Designing a minibinder for a Lachnospiraceae toprim domain-containing protein

The target is a toprim domain-containing protein from Lachnospiraceae: MAVFEAPIDALSHATLQELEVWKWDGYRLSLGGTSHVALIAFLKRHPEIRRVSLYMDNDLGGLKNARRIKAMLHEDWRFKHIRVGVNPPRIGKDYNEKLLRVREQIQERQQPRRQKEAAVSI

The starting binder is: QRYIVYLPTKRGNMKASVSEISSDRYRFDLSESNSSYLSEEINKKEAEQLLKQLKIIAGLFPKAKFKVER

Predicted structure:
Amino acid sequence: MAVFEAPIDALSHATLQELEVWKWDGYRLSLGGTSHVALIAFLKRHPEIRRVSLYMDNDLGGLKNARRIKAMLHEDWRFKHIRVGVNPPRIGKDYNEKLLRVREQIQERQQPRRQKEAAVSI
Amino acid sequence: QRYIVYLPTKRGNMKASVSEISSDRYRFDLSESNSSYLSEEINKKEAEQLLKQLKIIAGLFPKAKFKVER
Repeated sequence: MAVFEAPIDALSHATLQELEVWKWDGYRLSLGGTSHVALIAFLKRHPEIRRVSLYMDNDLGGLKNARRIKAMLHEDWRFKHIRVGVNPPRIGKDYNEKLLRVREQIQERQQPRRQKEAAVSI
Repeated sequence: QRYIVYLPTKRGNMKASVSEISSDRYRFDLSESNSSYLSEEINKKEAEQLLKQLKIIAGLFPKAKFKVER
């Protein structure tokens, strides 16, 4: 299961999976400013989930929130069977920024000379 | 108005939409076959960002279909 802070990051993760042909097969959840309440309700409805990846923003606020959620799940006997990871994206601050950077790289490969010259002139 | 992308994927069919519920109220929906469903009321700024993303998806994938309904 993948958990995001905003719906645009969930959509971007789905787009990247199809673009890069990931074999990952799991649920996506956006917290949308709601803290852990929506996550707990979702986990109760889906007892088959054994892994949660927290894809919070790659900044101090996002990482603190992810660690807080991880600790909370670890202390709850209902969810002790769940492996929780804090996995911010390695490219960009969130998955939407990651997608936009990947799209830019694809466009550079298709039109590398004209795209580079236009970008340099600004 | 309702803006929709359909994208055939290896997990099944992805459907993503941004809908105007009423004046200044919007909803985002994301589904992929039977495995996941996300629905959330969003503000105008978020709706505009998500609509741009739907257009990006339509441009990235030849098999994607972009529709405007109402």

All structures here are computed, as is every verdict on whether a mutation helps, harms or leaves binding alone; nothing is measured.

1. Gln53Leu with Ile57Phe is predicted to diminish binding sharply. In the starting binder's helix, Gln53 rests on the target's Leu11 and hydrogen-bonds to its Ser12, while Ile57 lies against its Leu11 and Thr15. The variant cannot be placed reliably, so the missing polar group and the bulkier ring both remain suspects.

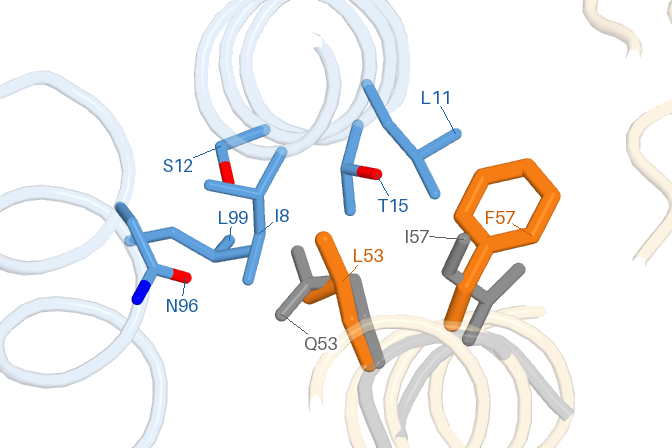
Gln53Leu and Ile57Phe near target Leu11, Ser12 and Thr15, with old side chains gray, new ones orange and target residues blue. Only one of the repeated predictions is pictured each time, with dashes for its possible hydrogen bonds; the description keeps to bonds found in a majority of the models.

2. With Glu32Arg and Leu50Pro, predicted binding is greatly reduced. The binder's strand residue Glu32 forms a salt bridge with target Arg28. Arginine pairs with target Glu18 and Asp25 instead, but brings a like charge close to Arg28. Pro50 keeps leucine's contact with target Ile8, loses Pro7, and may also distort the binder's helix.

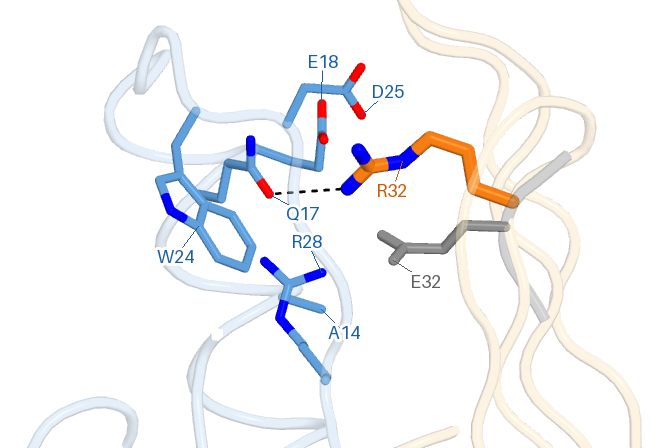
Glu32Arg among target Glu18, Asp25 and Arg28.

3. Phe28Ile and Leu50Arg are predicted to diminish binding severely. The binder's Phe28 covers target Pro7 and Leu11, whereas isoleucine reaches only Pro7. Arg50 holds on to target Ile8 but lets go of Pro7, and the binder shifts. This nonpolar patch probably suits the original hydrophobic pair better than a smaller side chain and a charge.

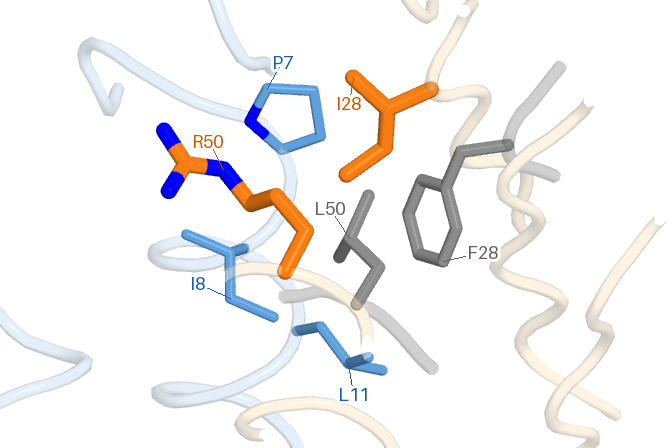
Leu50Arg and Phe28Ile beside target Pro7, Ile8 and Leu11.

4. Gln49Glu plus Ile56Ala leaves predicted binding reduced. Both sit in the binder's helix: position 49 gives up its faint contact with target Ile8, and alanine hardly reaches target Arg103, which isoleucine leaned on. The binder's Gln53 also loses target Leu11 and Ser12, suggesting a looser helix.

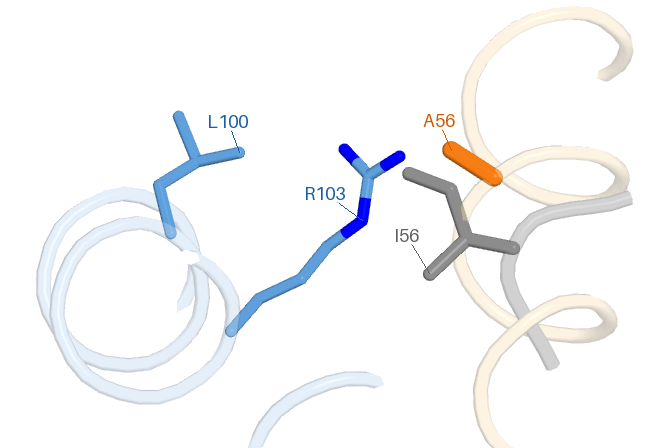
Ile56Ala near target Leu100 and Arg103.

5. Thr9Val and Leu54Asn are predicted to diminish binding. Valine meets target Glu18 as the loop's threonine did, and Asn54 only grazes target Leu11, like the leucine before it. The binder's Arg11 loses a hydrogen bond to target Gln17, but contacts at the mutated sites do not explain the decline.

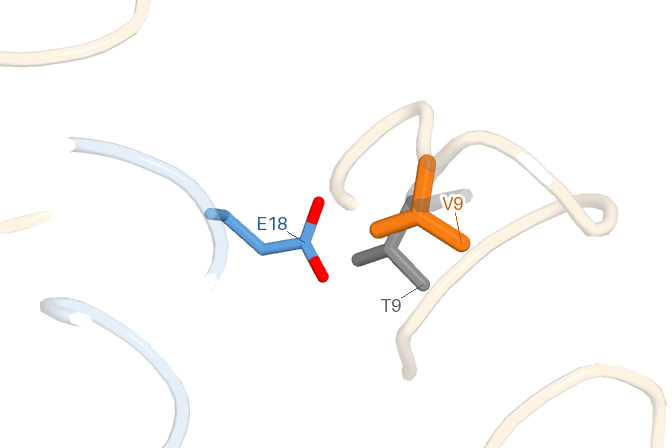
Thr9Val next to target Glu18.

6. When Glu32Arg is paired with Ile42Arg, predicted binding falls steeply. Arg42, on a binder strand, gains a closer fit to target Pro7 and a hydrogen bond to target Ser30. Arg32 pairs with target Glu18, but again replaces attraction to target Arg28 with a like charge. Repulsion is a plausible cause, though Glu32Arg is never tested alone.

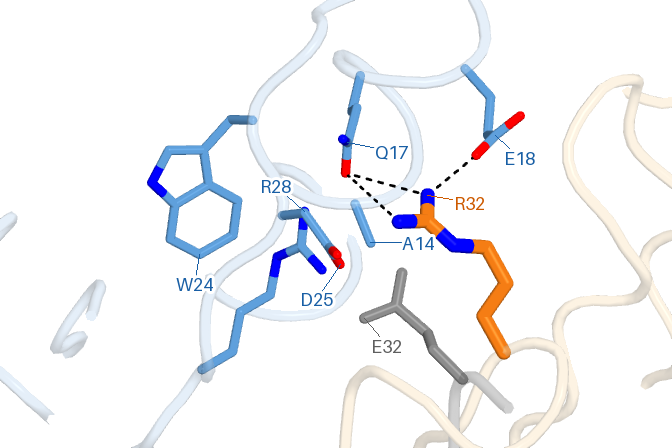
Glu32Arg with target Glu18 and Arg28 nearby.

7. Ser31Tyr and Gln49Arg are predicted to boost binding. The binder's Gln49 only brushes target Ile8; the longer arginine lies against it and hydrogen-bonds to target Asn96. Position 31 has no lasting target contact before or after, so arginine is the likelier contributor, although the two are not separated. Both mutations enter the working design.

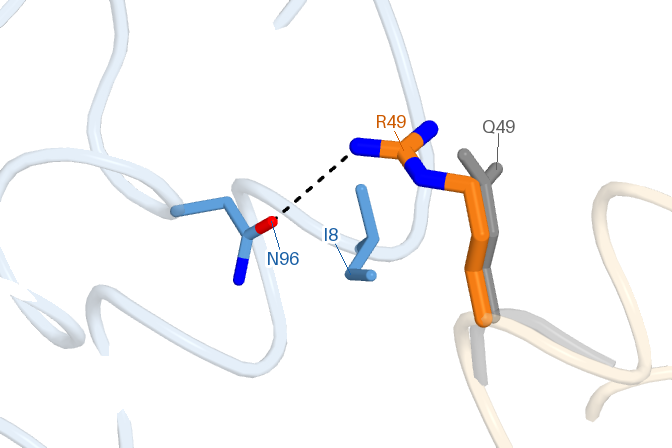
Gln49Arg beside target Ile8 and Asn96.

8. Predicted binding is heavily reduced by Lys10Tyr, Glu40Leu and Leu50Lys, and no dependable complex emerges. In the working design, loop residue Lys10 touches target Val21 and makes a backbone hydrogen bond with target Glu18. The binder's Glu40 hydrogen-bonds to target Ser30, which a leucine side chain cannot do, and Lys50 would bring charge to target Pro7 and Ile8.

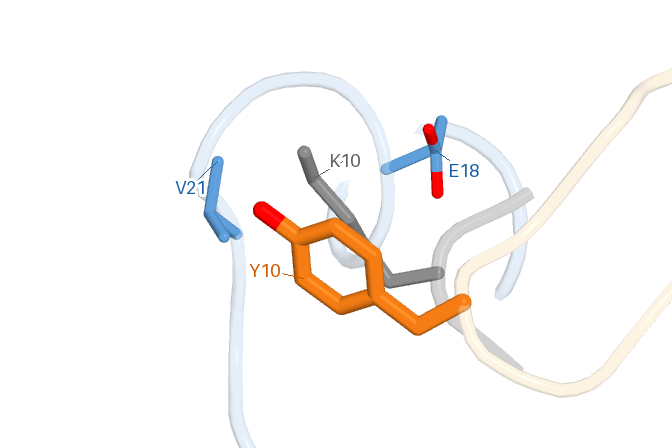
Lys10Tyr near target Glu18 and Val21, with the variant laid onto the earlier design's pose.

9. Arg11Ser with Gln53Lys is predicted to diminish binding drastically, leaving the binder's position uncertain. Its Arg11 forms a salt bridge with target Asp25 and hydrogen-bonds to target Gln17 and the Gly26 backbone, a network serine is probably too short to maintain. Lys53 would put a charge where the working design's glutamine meets target Ile8, Leu11 and Asn96.

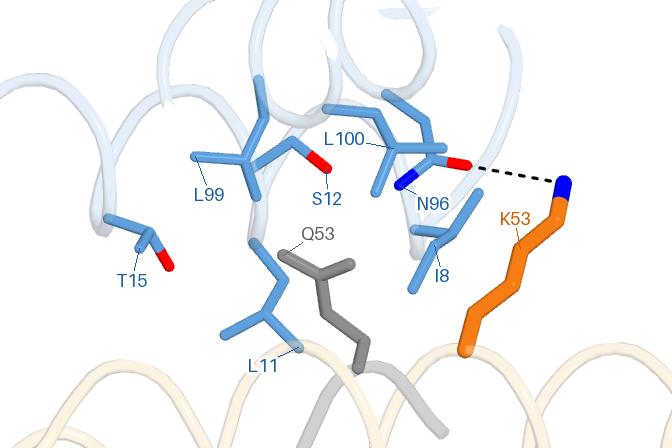
Gln53Lys among target Ile8, Leu11 and Asn96.

10. Ala16Phe and Ser36Tyr bring a large drop in predicted binding. On the binder's strands, Phe16 gains a firmer contact with target Leu11, while Tyr36 loses serine's light touch on target Tyr27 and Arg28. The binder's Lys10 also parts from target Glu18 and Val21, and its Arg11 from Gly26, so the added bulk may unsettle that loop.

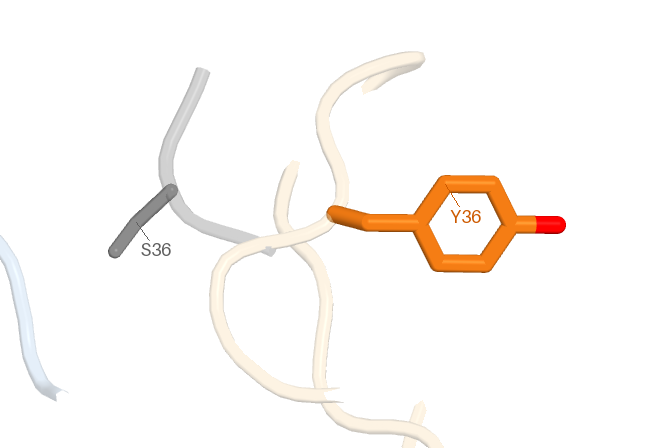
Ser36Tyr, with the old binder laid onto the new pose and no target residue close enough to draw.

11. For Arg11Tyr, Phe28Met and Arg49His, predicted binding is sharply reduced. The binder loses the charge that pairs with target Asp25, the ring over target Pro7 and Leu11, and the long side chain reaching target Asn96. Without a trustworthy model of the complex, these effects cannot be told apart.

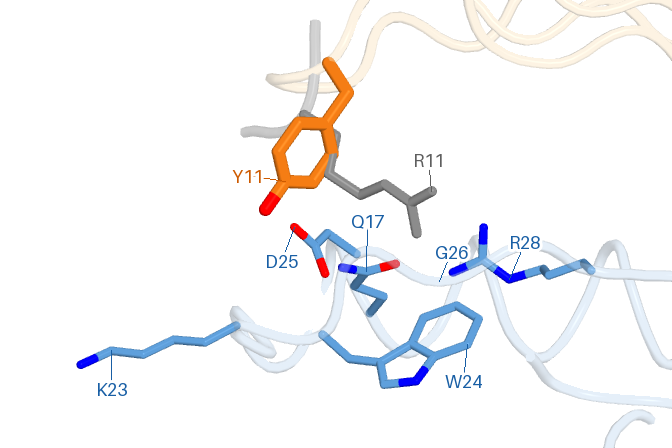
Arg11Tyr near target Gln17, Asp25 and Gly26.

12. Asn34Tyr, Glu40Leu and Gln53Val are predicted to diminish binding greatly, again with no reliable placement. The binder's loop residue Asn34 has no regular target partner. The other two mutations remove groups that hydrogen-bond to target Ser30 and Asn96, which may matter more.

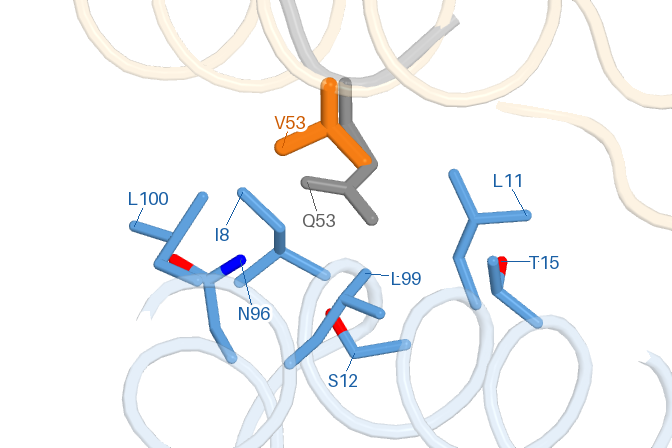
Gln53Val near target Leu11 and Asn96, with the variant laid onto the earlier design's pose.

13. With Glu32Leu, Arg49Lys and Leu60Glu, predicted binding is much reduced. In the binder's helix, Glu60 gains a salt bridge to target Arg103 and closer contact with target Leu19. However, Leu32 forfeits the bridge to target Arg28, and Lys49 loses target Asn96 and only skims Ile8. The binder's Arg11 also trades target Asp25 for Glu18. The new charge pairs apparently fail to cover the losses.

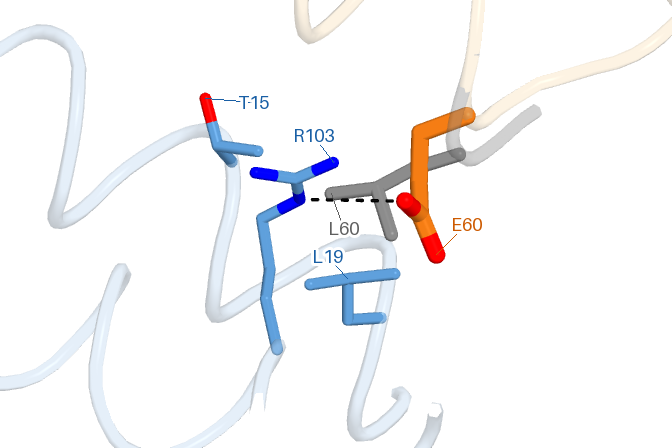
Leu60Glu beside target Thr15, Leu19 and Arg103.

14. Asn34Gln and Phe61Tyr are predicted to diminish binding steeply, and the modelled complex is unreliable. The binder's Phe61, just past its helix, nestles against target Thr15, Glu18 and Leu19. Since its Asn34 makes no stable target contact, one inference is that tyrosine's extra hydroxyl fits poorly at position 61.

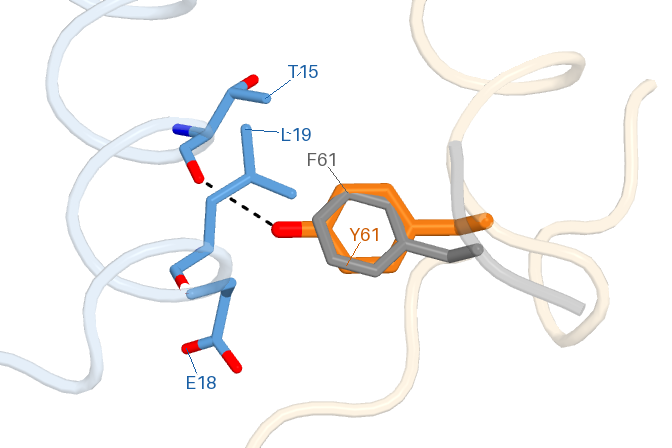
Phe61Tyr near target Thr15, Glu18 and Leu19.

15. Pro8Leu, Phe28Tyr and Glu40Thr leave predicted binding far lower, with no convincing arrangement of the two chains. The binder's Pro8 scarcely meets target Glu18, though its rigidity could shape the adjoining loop. Tyr28 would add a hydroxyl near nonpolar target Pro7 and Leu11, and Thr40 may fall short of target Ser30.

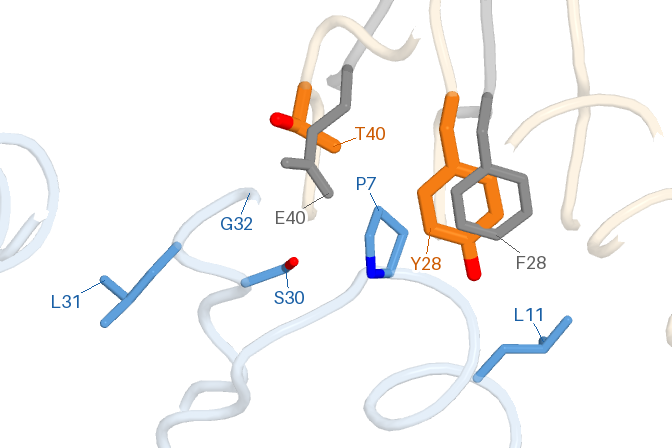
Glu40Thr and Phe28Tyr near target Pro7, Leu11 and Ser30.

16. With Glu32Val, Ser35Pro and Gln53Thr, predicted binding is improved. Thr53 keeps glutamine's contact with target Leu11 and its hydrogen bond to target Asn96, a bond that the similarly shaped valine cannot make. Pro35 settles against target Tyr27, which the loop's serine only brushed. Val32 gives up the salt bridge to target Arg28, so that pairing is dispensable here, as are the binder's lost Lys10 contacts. No single mutation can be credited, and all three join the working design.

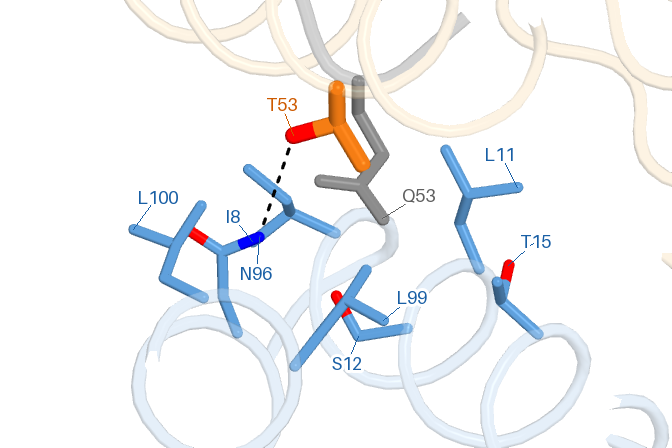
Gln53Thr among target Ile8, Leu11 and Asn96.

17. Leu38Met and Lys44Arg leave predicted binding essentially unchanged. On a binder strand, methionine exchanges leucine's contact with target Arg28 for Pro7, Ala10 and Ser30, while position 44 stays clear of the target. The binder's Arg11 and Ser36 lose contacts with target Asp25, perhaps cancelling any gain. Neither mutation is kept.

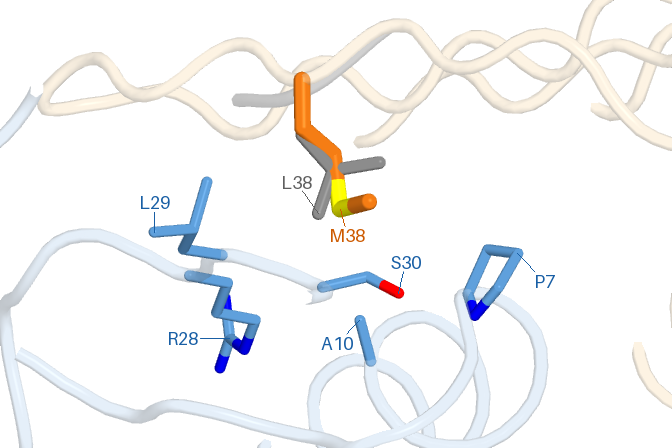
Leu38Met near target Pro7, Ala10, Arg28 and Ser30.

18. Predicted binding stays about level with Leu38Met, Leu54Met and Ile57Thr. Met38 reaches target Pro7 and Ala10 while retaining Arg28. Met54 and Thr57 both ease away from target Leu11, but threonine adds a hydrogen bond to target Thr15. Gains and losses seem to balance, and the working design stands.

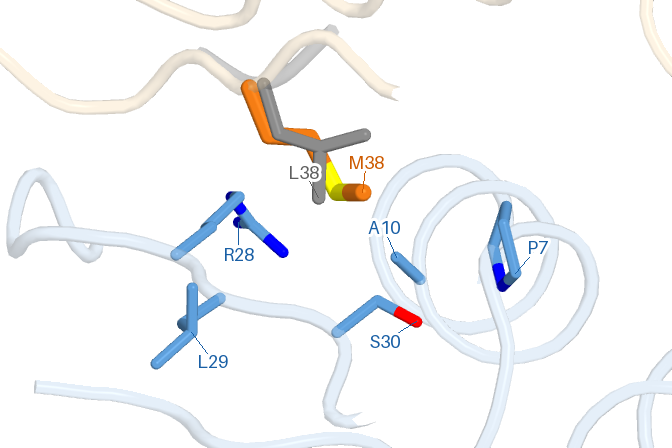
Leu38Met beside target Pro7, Ala10 and Arg28.

19. Leu30Phe, Glu40Asp and Phe61Met are predicted to diminish binding strongly. On the binder's strands, Phe30 keeps target Leu11 but swaps Ala10 for Ala14, and the shorter Asp40 loses the hydrogen bond to target Ser30, suggesting that charge alone is not enough. Met61 misses target Thr15, and the binder's Ser33 and Ser36 lose hydrogen bonds to target Asp25 and Arg28.

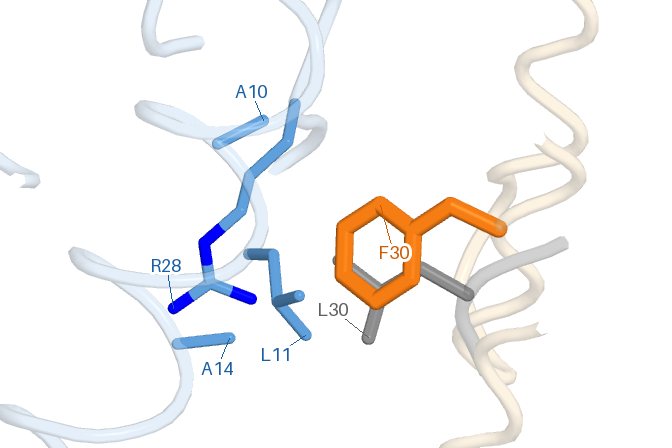
Leu30Phe among target Ala10, Leu11 and Ala14.

The best design overall is design 16, which carries Ser31Tyr, Glu32Val, Ser35Pro, Gln49Arg and Gln53Thr. It has a confidently modelled interface and better predicted binding than the start.

Its sequence is: QRYIVYLPTKRGNMKASVSEISSDRYRFDLYVSNPSYLSEEINKKEAERLLKTLKIIAGLFPKAKFKVER

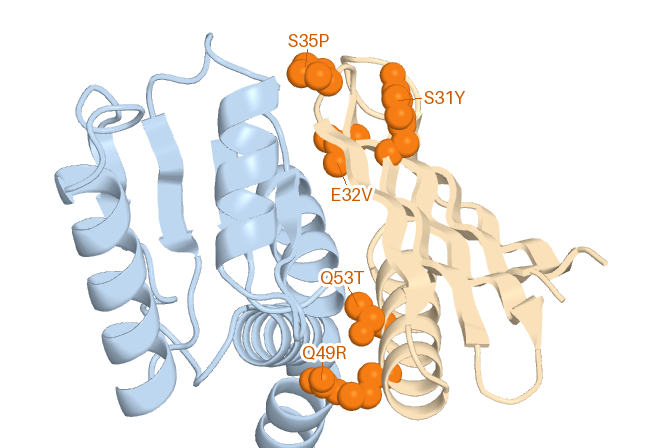
The final complex, with the target pale blue, the binder pale orange and side chains that differ from the start as orange spheres.

The predictions favor a binder that covers the target's Pro7, Ile8, Ala10 and Leu11 with hydrophobic side chains, here Phe28, Leu30, Leu50, Leu54 and Ile57. The binder's Phe61 extends this cover to target Thr15, Glu18 and Leu19, and its Ile56 and Leu60 lean on target Arg103.

Around that core, the models prefer polar groups with the right reach: binder Glu40 for target Ser30, Thr53 for Asn96, and Arg11, Ser33 and Ser36 for the stretch from Asp25 to Arg28. They also favor the binder's Arg49 against target Ile8 and its Pro35 against target Tyr27. Methionine appears tolerated at binder positions 38 and 54, as does threonine at 57.

Because mutations always come in groups, the warnings are inferences. The predictions argue against arginine at binder position 32, charge or proline at 50, a purely hydrophobic or positive side chain at 53, and replacing the binder's Arg11, Phe28, Glu40 or Phe61, even with a close chemical relative.